# Reshaping a minibinder against HypA

An arginine flanked by two glutamates marks the C-terminal stretch of HypA, a hydrogenase maturation factor from Pseudomonadota. This stretch and a neighbouring helix formed the site for a 71-residue minibinder. Binding was never measured: every structure and outcome here came from a predictive model.

Target sequence: MHELSVCQSILSQVETIAQQHQATAVTLIQLKIGSLSGVETPLLINAWTIASADTIAAEARLEIEEMPITIYCPSCDRESSAKANRMVCSHCGEWRTQLVSGDEMLLQSIELDKPTERENV

Starting binder: QNPEKKYVDFLKKIFKSQAKKKGKDVKRKARIREKDEDGNEIVFVFDLYYKKNKDGKFKFDMSYRIIIHFN

The two are predicted to dock like this:
């Protein structure tokens, strides 16, 4: 399943970083997911539950920012919104456009917990 | 491999001294921001507690979390 492979890649990155900081848990993971990424958010959430089980990220909240499609038009030198089935400049109709955003699969941020340090005074 | 250790040591030292003088429960929060070598923003959030326990003695608790915003 594509979503499970994405989760395993995210988990690998998160575990490496958590280890570098000697974290006891990952509590929050924020992702940017574009509509052109081929990832469906509900399937990703379900896959994450499976992939993260019994890991340092098992109890992490997974928050997903869905990214809109934005294109650059070389004819107009402008950016505009687009749909997956219509990747044309909204200003002039140019079809030879460049994708600016909308295919992201990015780790935006994480939150790590550290052990509580206690001392009797 | 614990890059926040300098902040932990500094805050623990200063807060323990100040909190002991008050003689009652004290709670404080501190935030420290820096960038790593890859340009990511790293935010250290500290929760500092000076609390009276059941036997009437005070104890110091420090917890912290790390928030990383990737570039």
């Amino acid at each position: 399943m594509h979503e499970l492979s994405v989760c395993q890649s995210i988990l690998s990155q998160v575990e490496t970083i958590a280890q570098q900081h000697q974290a006891t848990a990952v509590t929050l993971i924020q992702l940017k997911i574009g509509s052109l990424s081929g990832v469906e958010t509900p399937l990703l959430i379900n896959a994450w539950t499976i992939a993260s089980a019994d890991t340092i990220a098992a109890e992490a909240r997974l928050e997903i920012e869905e990214m809109p499609i934005t294109i650059y038009c070389p004819s107009c030198d402008r950016e505009s919104s687009a749909k997956a089935n219509r990747m044309v400049c909204s200003h002039c109709g140019e079809w030879r456009t460049q994708l600016v955003s909308g295919d992201e699969m990015l780790l935006q941020s994480i939150e790590l917990d550290k052990p509580t340090e206690r001392e009797n005074v | 491999q614990n890059p926040e250790k300098k902040y932990v040591d500094f805050l623990k030292k200063i807060f323990k001294s100040q909190a002991k003088k008050k003689g009652k429960d004290v709670k404080r929060k501190a935030r420290i921001r820096e960038k790593d070598e890859d340009g990511n923003e790293i935010v250290f959030v500290f929760d500092l507690y000076y609390k009276k326990n059941k036997d009437g003695k005070f104890k110091f608790d420090m917890s912290y979390r790390i928030i990383i915003h990737f570039n």

The binder's third strand, residues 58 to 69, paired with HypA through backbone hydrogen bonds, while its helix supplied salt bridges. Each mutant was built from, and compared with, the best design so far, called the reference. All replacements were in the binder, and the partners they contacted belong to HypA.

## Glutamate 4 to isoleucine, phenylalanine 60 to tyrosine, methionine 62 to phenylalanine

Helical Glu4 formed a salt bridge with HypA Lys114, while the backbones of Phe60 and Met62 bonded to Glu119 and Glu117. The mutant came out behind in the prediction. Both backbone bonds survived, and Tyr60 added packing and a hydrogen bond to Glu119. Ile4 lost the salt bridge, a possible net cost.

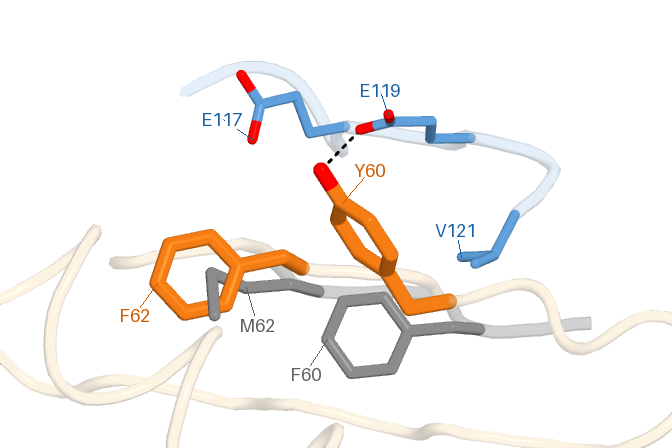
Phenylalanine 60 to tyrosine and methionine 62 to phenylalanine near HypA Glu117, Glu119 and Val121, with old side chains gray, new ones orange and target residues blue. These views use one predicted model apiece and draw its polar contacts as dashes; the text goes by what most predictions agree on, which may be fewer bonds.

## Lysine 16 to asparagine, aspartate 61 to tyrosine, isoleucine 66 to tryptophan

Lys16, in the helix, paired with HypA Glu119, and Asp61 with Arg118. Ile66 lay against His21, Leu112 and Lys114. The calculation strongly disfavored this mutant and could not place it reliably. Losing two salt bridges, or crowding from the tryptophan, may have been responsible.

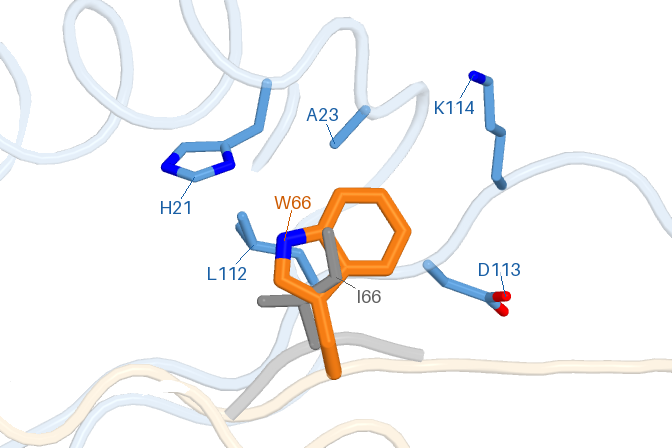
Isoleucine 66 to tryptophan beside HypA His21, Leu112 and Lys114.

## Lysine 27 to glutamate, aspartate 61 to glutamate

Lys27, in the first strand, had no lasting target contact; Asp61 paired with HypA Arg118. This mutant came out ahead in the prediction and became the reference. Glu61 kept the salt bridge, Glu27 stayed off the interface, and Phe60 gained packing on Glu119. The longer acid may have met the arginine more comfortably, though neither replacement was tested alone.

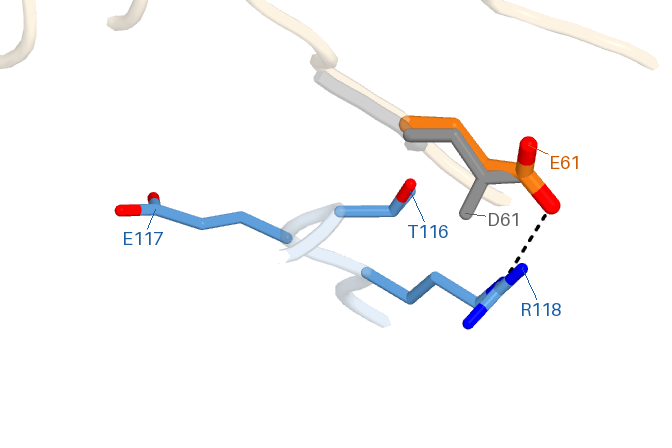
Aspartate 61 to glutamate beside HypA Thr116, Glu117 and Arg118.

## Lysine 20 to glutamate, phenylalanine 60 to tyrosine

Helical Lys20 grazed HypA Val121, and Phe60 rested on Glu119. The pair was disfavored by the calculation. Tyr60 preserved the old contacts, but Glu20 made no steady ones and Lys16 lost its bridge to Glu119. Extra negative charge perhaps suited this acidic stretch poorly.

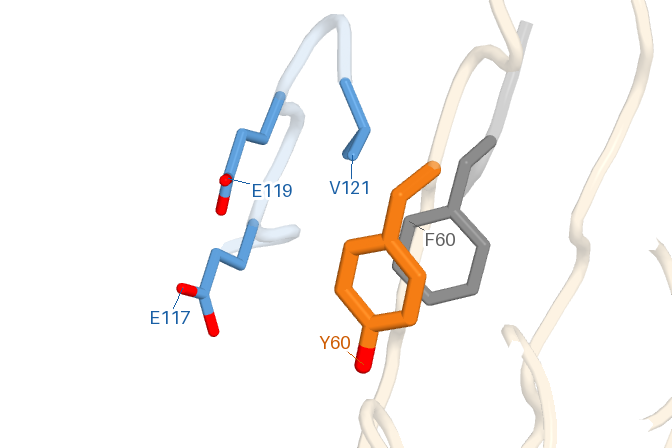
Phenylalanine 60 to tyrosine near HypA Glu117, Glu119 and Val121.

## Glutamate 4 to isoleucine, lysine 12 to threonine, lysine 59 to arginine

Glu4 bridged to HypA Lys114, helical Lys12 bridged to Glu117 and Glu119, and Lys59 leaned on Asn120. The prediction put this mutant far behind. Those bridges vanished, as did Phe60's packing on Glu119. Arg59 hydrogen-bonded to Asn120 but pressed against Arg118, probably adding repulsion to the lost attraction.

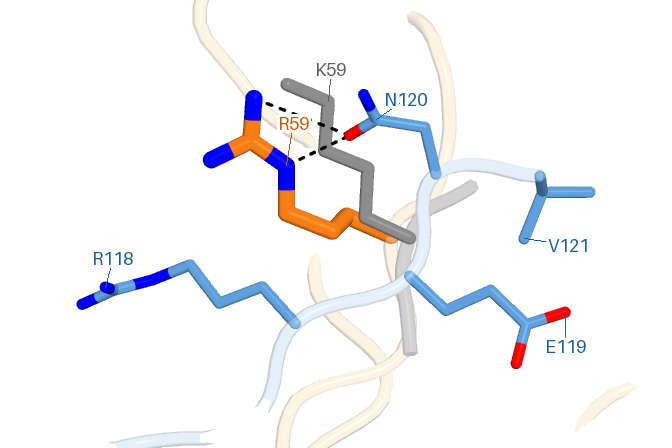
Lysine 59 to arginine near HypA Arg118 and Asn120.

## Phenylalanine 60 to tyrosine, histidine 69 to tyrosine, phenylalanine 70 to glutamine

Phe60 contacted HypA Glu119, and His69 contacted Ser109. Just beyond the strand, Phe70 covered Ile17 and Leu107 through Ile110. The mutant was heavily disfavored, with no trustworthy computed complex. Polar glutamine was plausibly a poor cover for that largely hydrophobic patch.

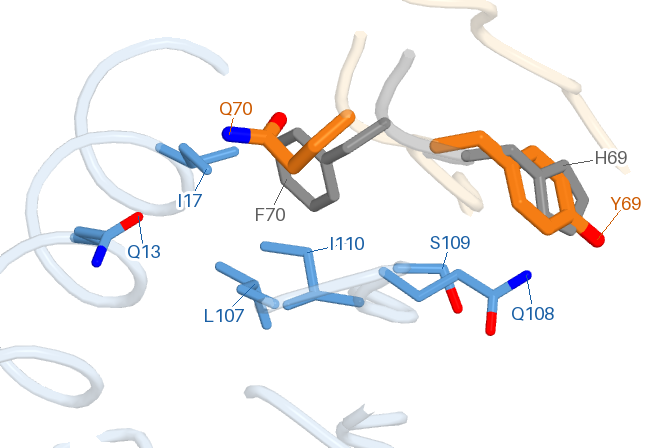
Phenylalanine 70 to glutamine and histidine 69 to tyrosine near HypA Ile17, Leu107, Ser109 and Ile110.

## Lysine 12 to glutamate, glutamate 61 to alanine

Lys12 paired with HypA Glu117 and Glu119, and Glu61 with the intervening Arg118. Replacing both left the mutant behind in the prediction. Glu12 took over the bridge to Arg118, while Ala61 only brushed Thr116. Lys16 and Phe60 lost their hold on Glu119, suggesting that the relocated acid disturbed the local pairing.

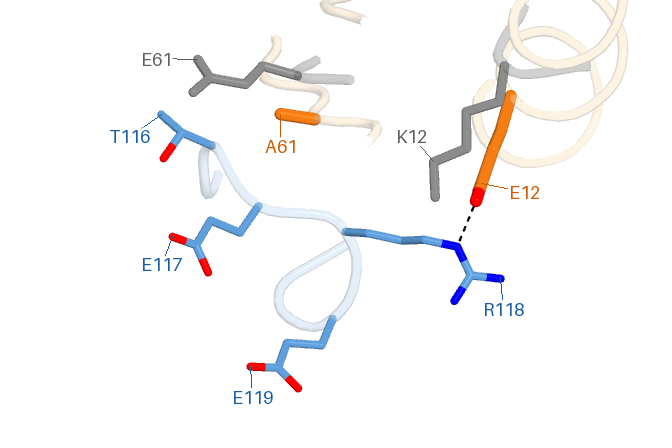
Glutamate 61 to alanine and lysine 12 to glutamate near HypA Thr116 through Glu119.

## Glutamate 61 to aspartate, phenylalanine 70 to isoleucine

Glu61 engaged HypA Arg118, and Phe70 spanned the patch around Ile17. The calculation disfavored the combination. Asp61 retained its bridge, but Ile70 packed only on Leu107 and Gln108, releasing Ile17, Ser109 and Ile110. Hydrophobicity without the ring's reach seemed insufficient.

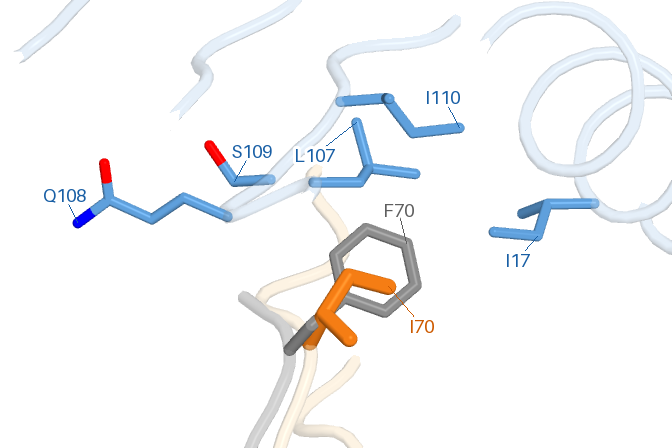
Phenylalanine 70 to isoleucine beside HypA Ile17 and Leu107 through Ile110.

## Lysine 20 to glutamate, glutamate 61 to arginine, isoleucine 67 to tryptophan

Lys20 skimmed HypA Val121, Glu61 paired with Arg118, and Ile67 lay on Glu111. This mutant fell far behind in the prediction. Glu20 lost touch, Trp67 extended to Ser109, and His69 shifted from Ser109 to Gln108. Arg61 turned a salt bridge into a meeting of positive charges, the likeliest penalty.

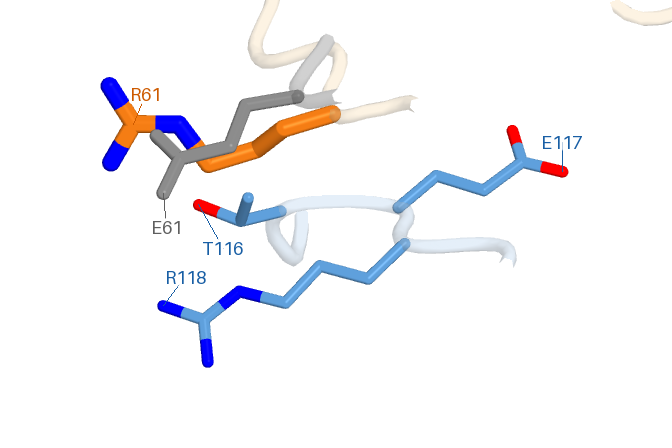
Glutamate 61 to arginine beside HypA Thr116, Glu117 and Arg118.

## Glutamine 1 to proline, tyrosine 64 to threonine, isoleucine 66 to leucine

N-terminal Gln1 grazed HypA Gln22, Tyr64 lay along Lys114, and Ile66 contacted His21, Leu112 and Lys114. The prediction came out about level, and the reference stayed. Pro1 brushed Gln20, and Thr64 kept the tyrosine's contacts, so a ring appeared dispensable there. Leu66 stopped packing on Leu112 but kept the backbone bond, and Arg65 stopped packing on Glu111.

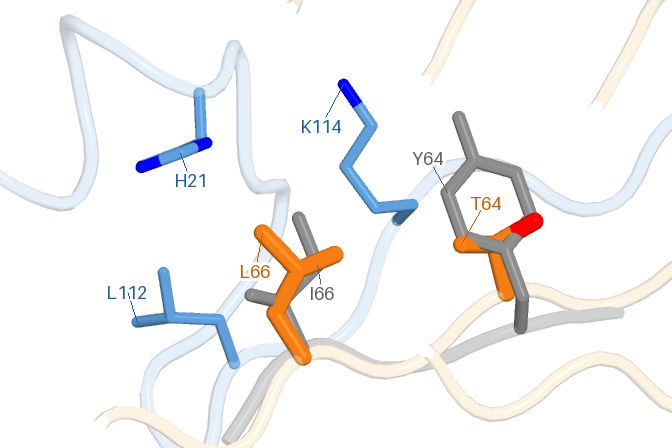
Isoleucine 66 to leucine and tyrosine 64 to threonine near HypA His21, Leu112 and Lys114.

## Lysine 12 to glutamine, lysine 59 to proline, isoleucine 68 to lysine

Lys12 bridged to HypA Glu117 and Glu119, Lys59 touched Asn120, and Ile68 packed on Ile110. The calculation sharply disfavored the mutant and left its placement uncertain. Each replacement offered a possible cause: a lost charge, a strand-distorting proline, and a charge against a hydrophobic surface.

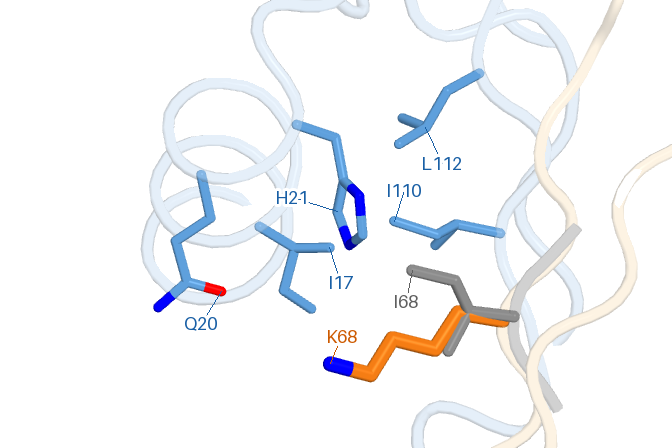
Isoleucine 68 to lysine near HypA Ile17, His21, Ile110 and Leu112.

## Isoleucine 42 to glutamate, tyrosine 50 to phenylalanine, phenylalanine 70 to tyrosine

In the second strand, Ile42 brushed HypA His21 and Tyr50 packed on Val121; Phe70 covered the Ile17 patch. In the prediction, the mutant came out behind. Glu42 and Tyr70 kept their predecessors' contacts, while Phe50 only grazed Val121. So small a difference did not clearly explain the result.

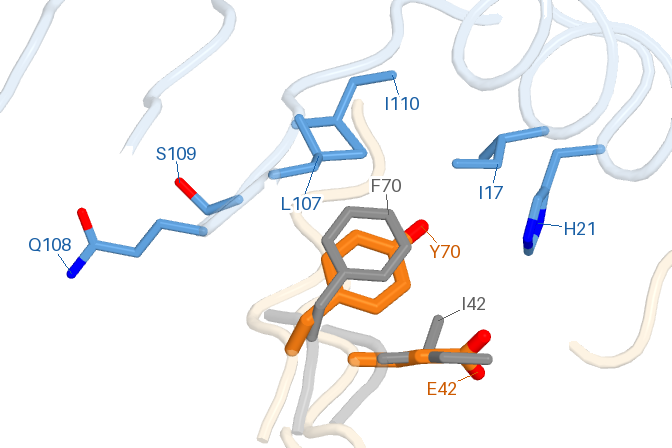
Phenylalanine 70 to tyrosine and isoleucine 42 to glutamate near HypA Ile17, His21, Leu107 and Ile110.

## Glutamine 1 to proline, lysine 59 to glutamine, tyrosine 64 to threonine

Gln1 skimmed HypA Gln22, Lys59 rested on Asn120, and Tyr64 on Lys114. Favored by the calculation, this mutant became the reference. Gln59 packed on Arg118 and hydrogen-bonded to Asn120. Pro1 and Thr64 behaved as before, and Pro3 and Glu4 gained contacts with His21, although Arg65 loosened from Glu111. Since Pro1 and Thr64 had appeared in a level mutant, removing the positive charge near Arg118 was a plausible, unproven source of the gain.

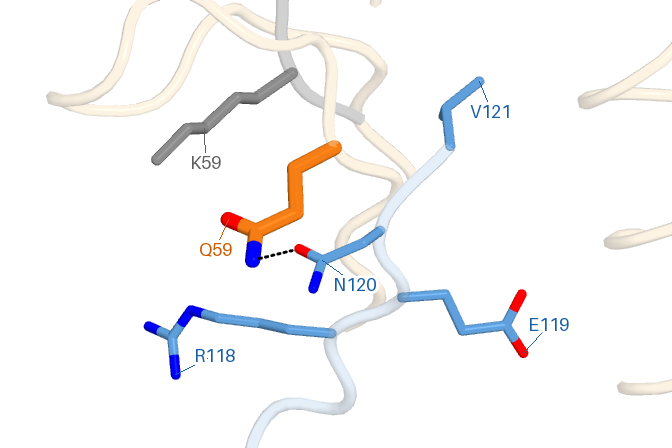
Lysine 59 to glutamine near HypA Arg118 and Asn120.

## Glutamate 61 to aspartate, serine 63 to glutamate, isoleucine 68 to threonine

Glu61 paired with HypA Arg118, Ser63 grazed Thr116, and Ile68 packed on Ile110. The prediction placed this mutant behind the reference. Asp61 kept the bridge and packed on Thr116, which Glu63 merely brushed. Thr68 held its backbone bond but no longer packed on Ile110, probably being too small and polar.

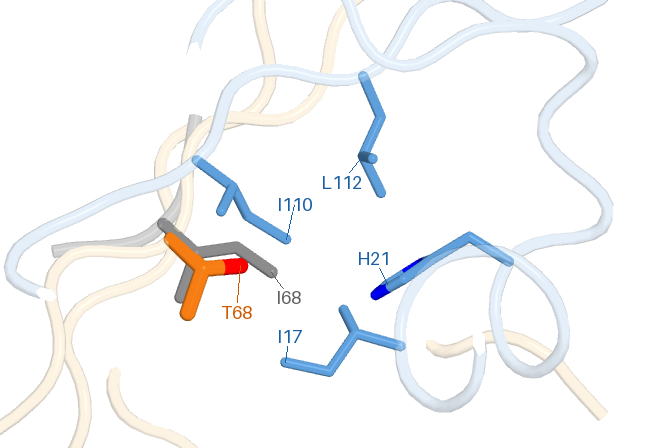
Isoleucine 68 to threonine near HypA Ile17, His21, Ile110 and Leu112.

## Arginine 65 to methionine, histidine 69 to leucine, phenylalanine 70 to tyrosine

Arg65 lightly touched HypA Glu111 through Asp113, His69 lay on Ser109, and Phe70 filled its patch. The set was strongly disfavored by the calculation, which found no dependable arrangement. The cause remained unclear, though methionine removed a positive charge beside two target acids.

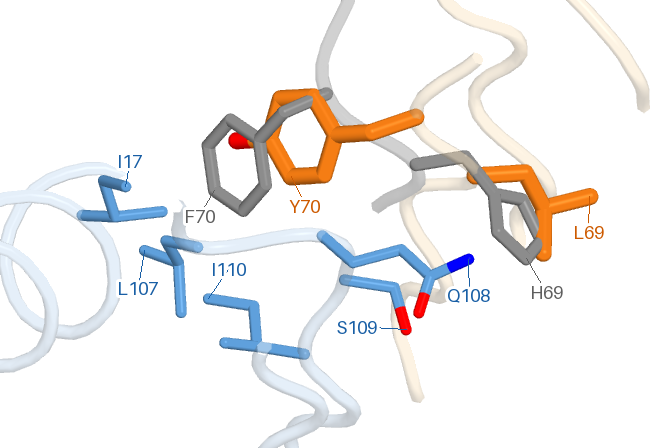
Phenylalanine 70 to tyrosine and histidine 69 to leucine near HypA Ile17 and Leu107 through Ile110, with the mutant overlaid on the reference's pose.

## Lysine 16 to aspartate, phenylalanine 60 to glutamine, phenylalanine 70 to alanine

Lys16 bridged to HypA Glu119, Phe60 now packed on Val121, and Phe70 covered the Ile17 patch. The mutant came out far behind in the prediction. Asp16 only grazed Val121, Gln60 kept just its backbone bond, and Ala70 touched Gln108 alone. Glu4 also lost its bond to His21. Stripping packing from both ends of the strand probably contributed.

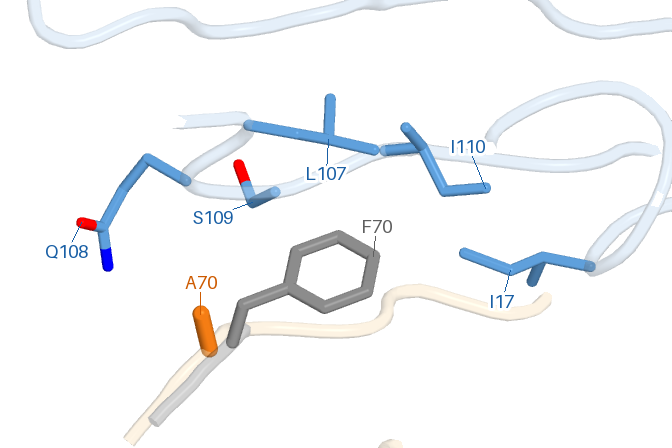
Phenylalanine 70 to alanine beside HypA Ile17 and Leu107 through Ile110.

## Lysine 16 to leucine, serine 63 to glutamate, isoleucine 66 to leucine

Lys16 paired with HypA Glu119, Ser63 brushed Thr116, and Ile66 contacted His21, Leu112 and Lys114. The calculation favored this mutant, making it the reference. Leu16 gave up the bridge and skimmed Val121, Glu63 barely reached Thr116, and Leu66 stopped packing on Leu112. Pro1 gained packing on Gln22 and Glu4 on Lys114, while the Glu4–His21 and Lys12–Glu117 pairings disappeared. These mixed changes offered no clear explanation.

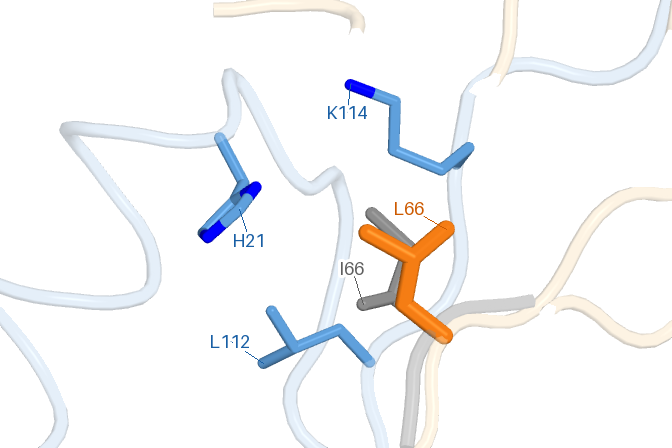
Isoleucine 66 to leucine beside HypA His21, Leu112 and Lys114.

## What HypA asked of a binder

That last mutant was the best overall, far ahead of the start in the prediction and with a confidently modelled interface. It carried Pro1, Leu16, Glu27, Gln59, Glu61, Glu63, Thr64 and Leu66.

Final binder: PNPEKKYVDFLKKIFLSQAKKKGKDVERKARIREKDEDGNEIVFVFDLYYKKNKDGKFQFEMETRLIIHFN

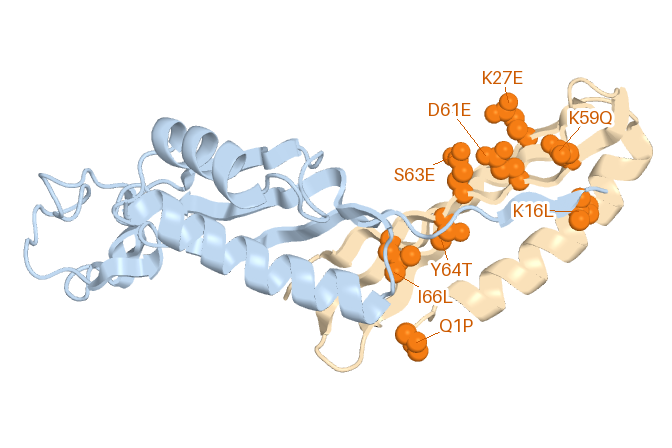
The final complex, with HypA pale blue, the binder pale orange and side chains differing from the start as orange spheres.

Replacements always came in groups, so individual preferences remained inferences. The predictions favored an unbroken pairing strand, with backbone bonds from the even-numbered binder positions 58 through 70. They favored phenylalanine at 70 over HypA Ile17, Leu107 and Ile110, isoleucine at 68 against Ile110, leucine or isoleucine at 66 against His21, and phenylalanine at 60. Threonine sufficed at 64.

Around HypA Arg118, the predictions favored glutamate at binder position 61 and neutral glutamine at 59. The best designs also kept Glu4, Lys12 and Arg65 opposite the target's Lys114, Glu119 and Glu111, whereas the salt bridge from Lys16 was expendable. Features to avoid, judging by the disfavored mutants, were arginine facing Arg118, acids at binder positions 12, 16 or 20, proline within the strand, tryptophan at 66, and small or polar side chains at 68 and 70.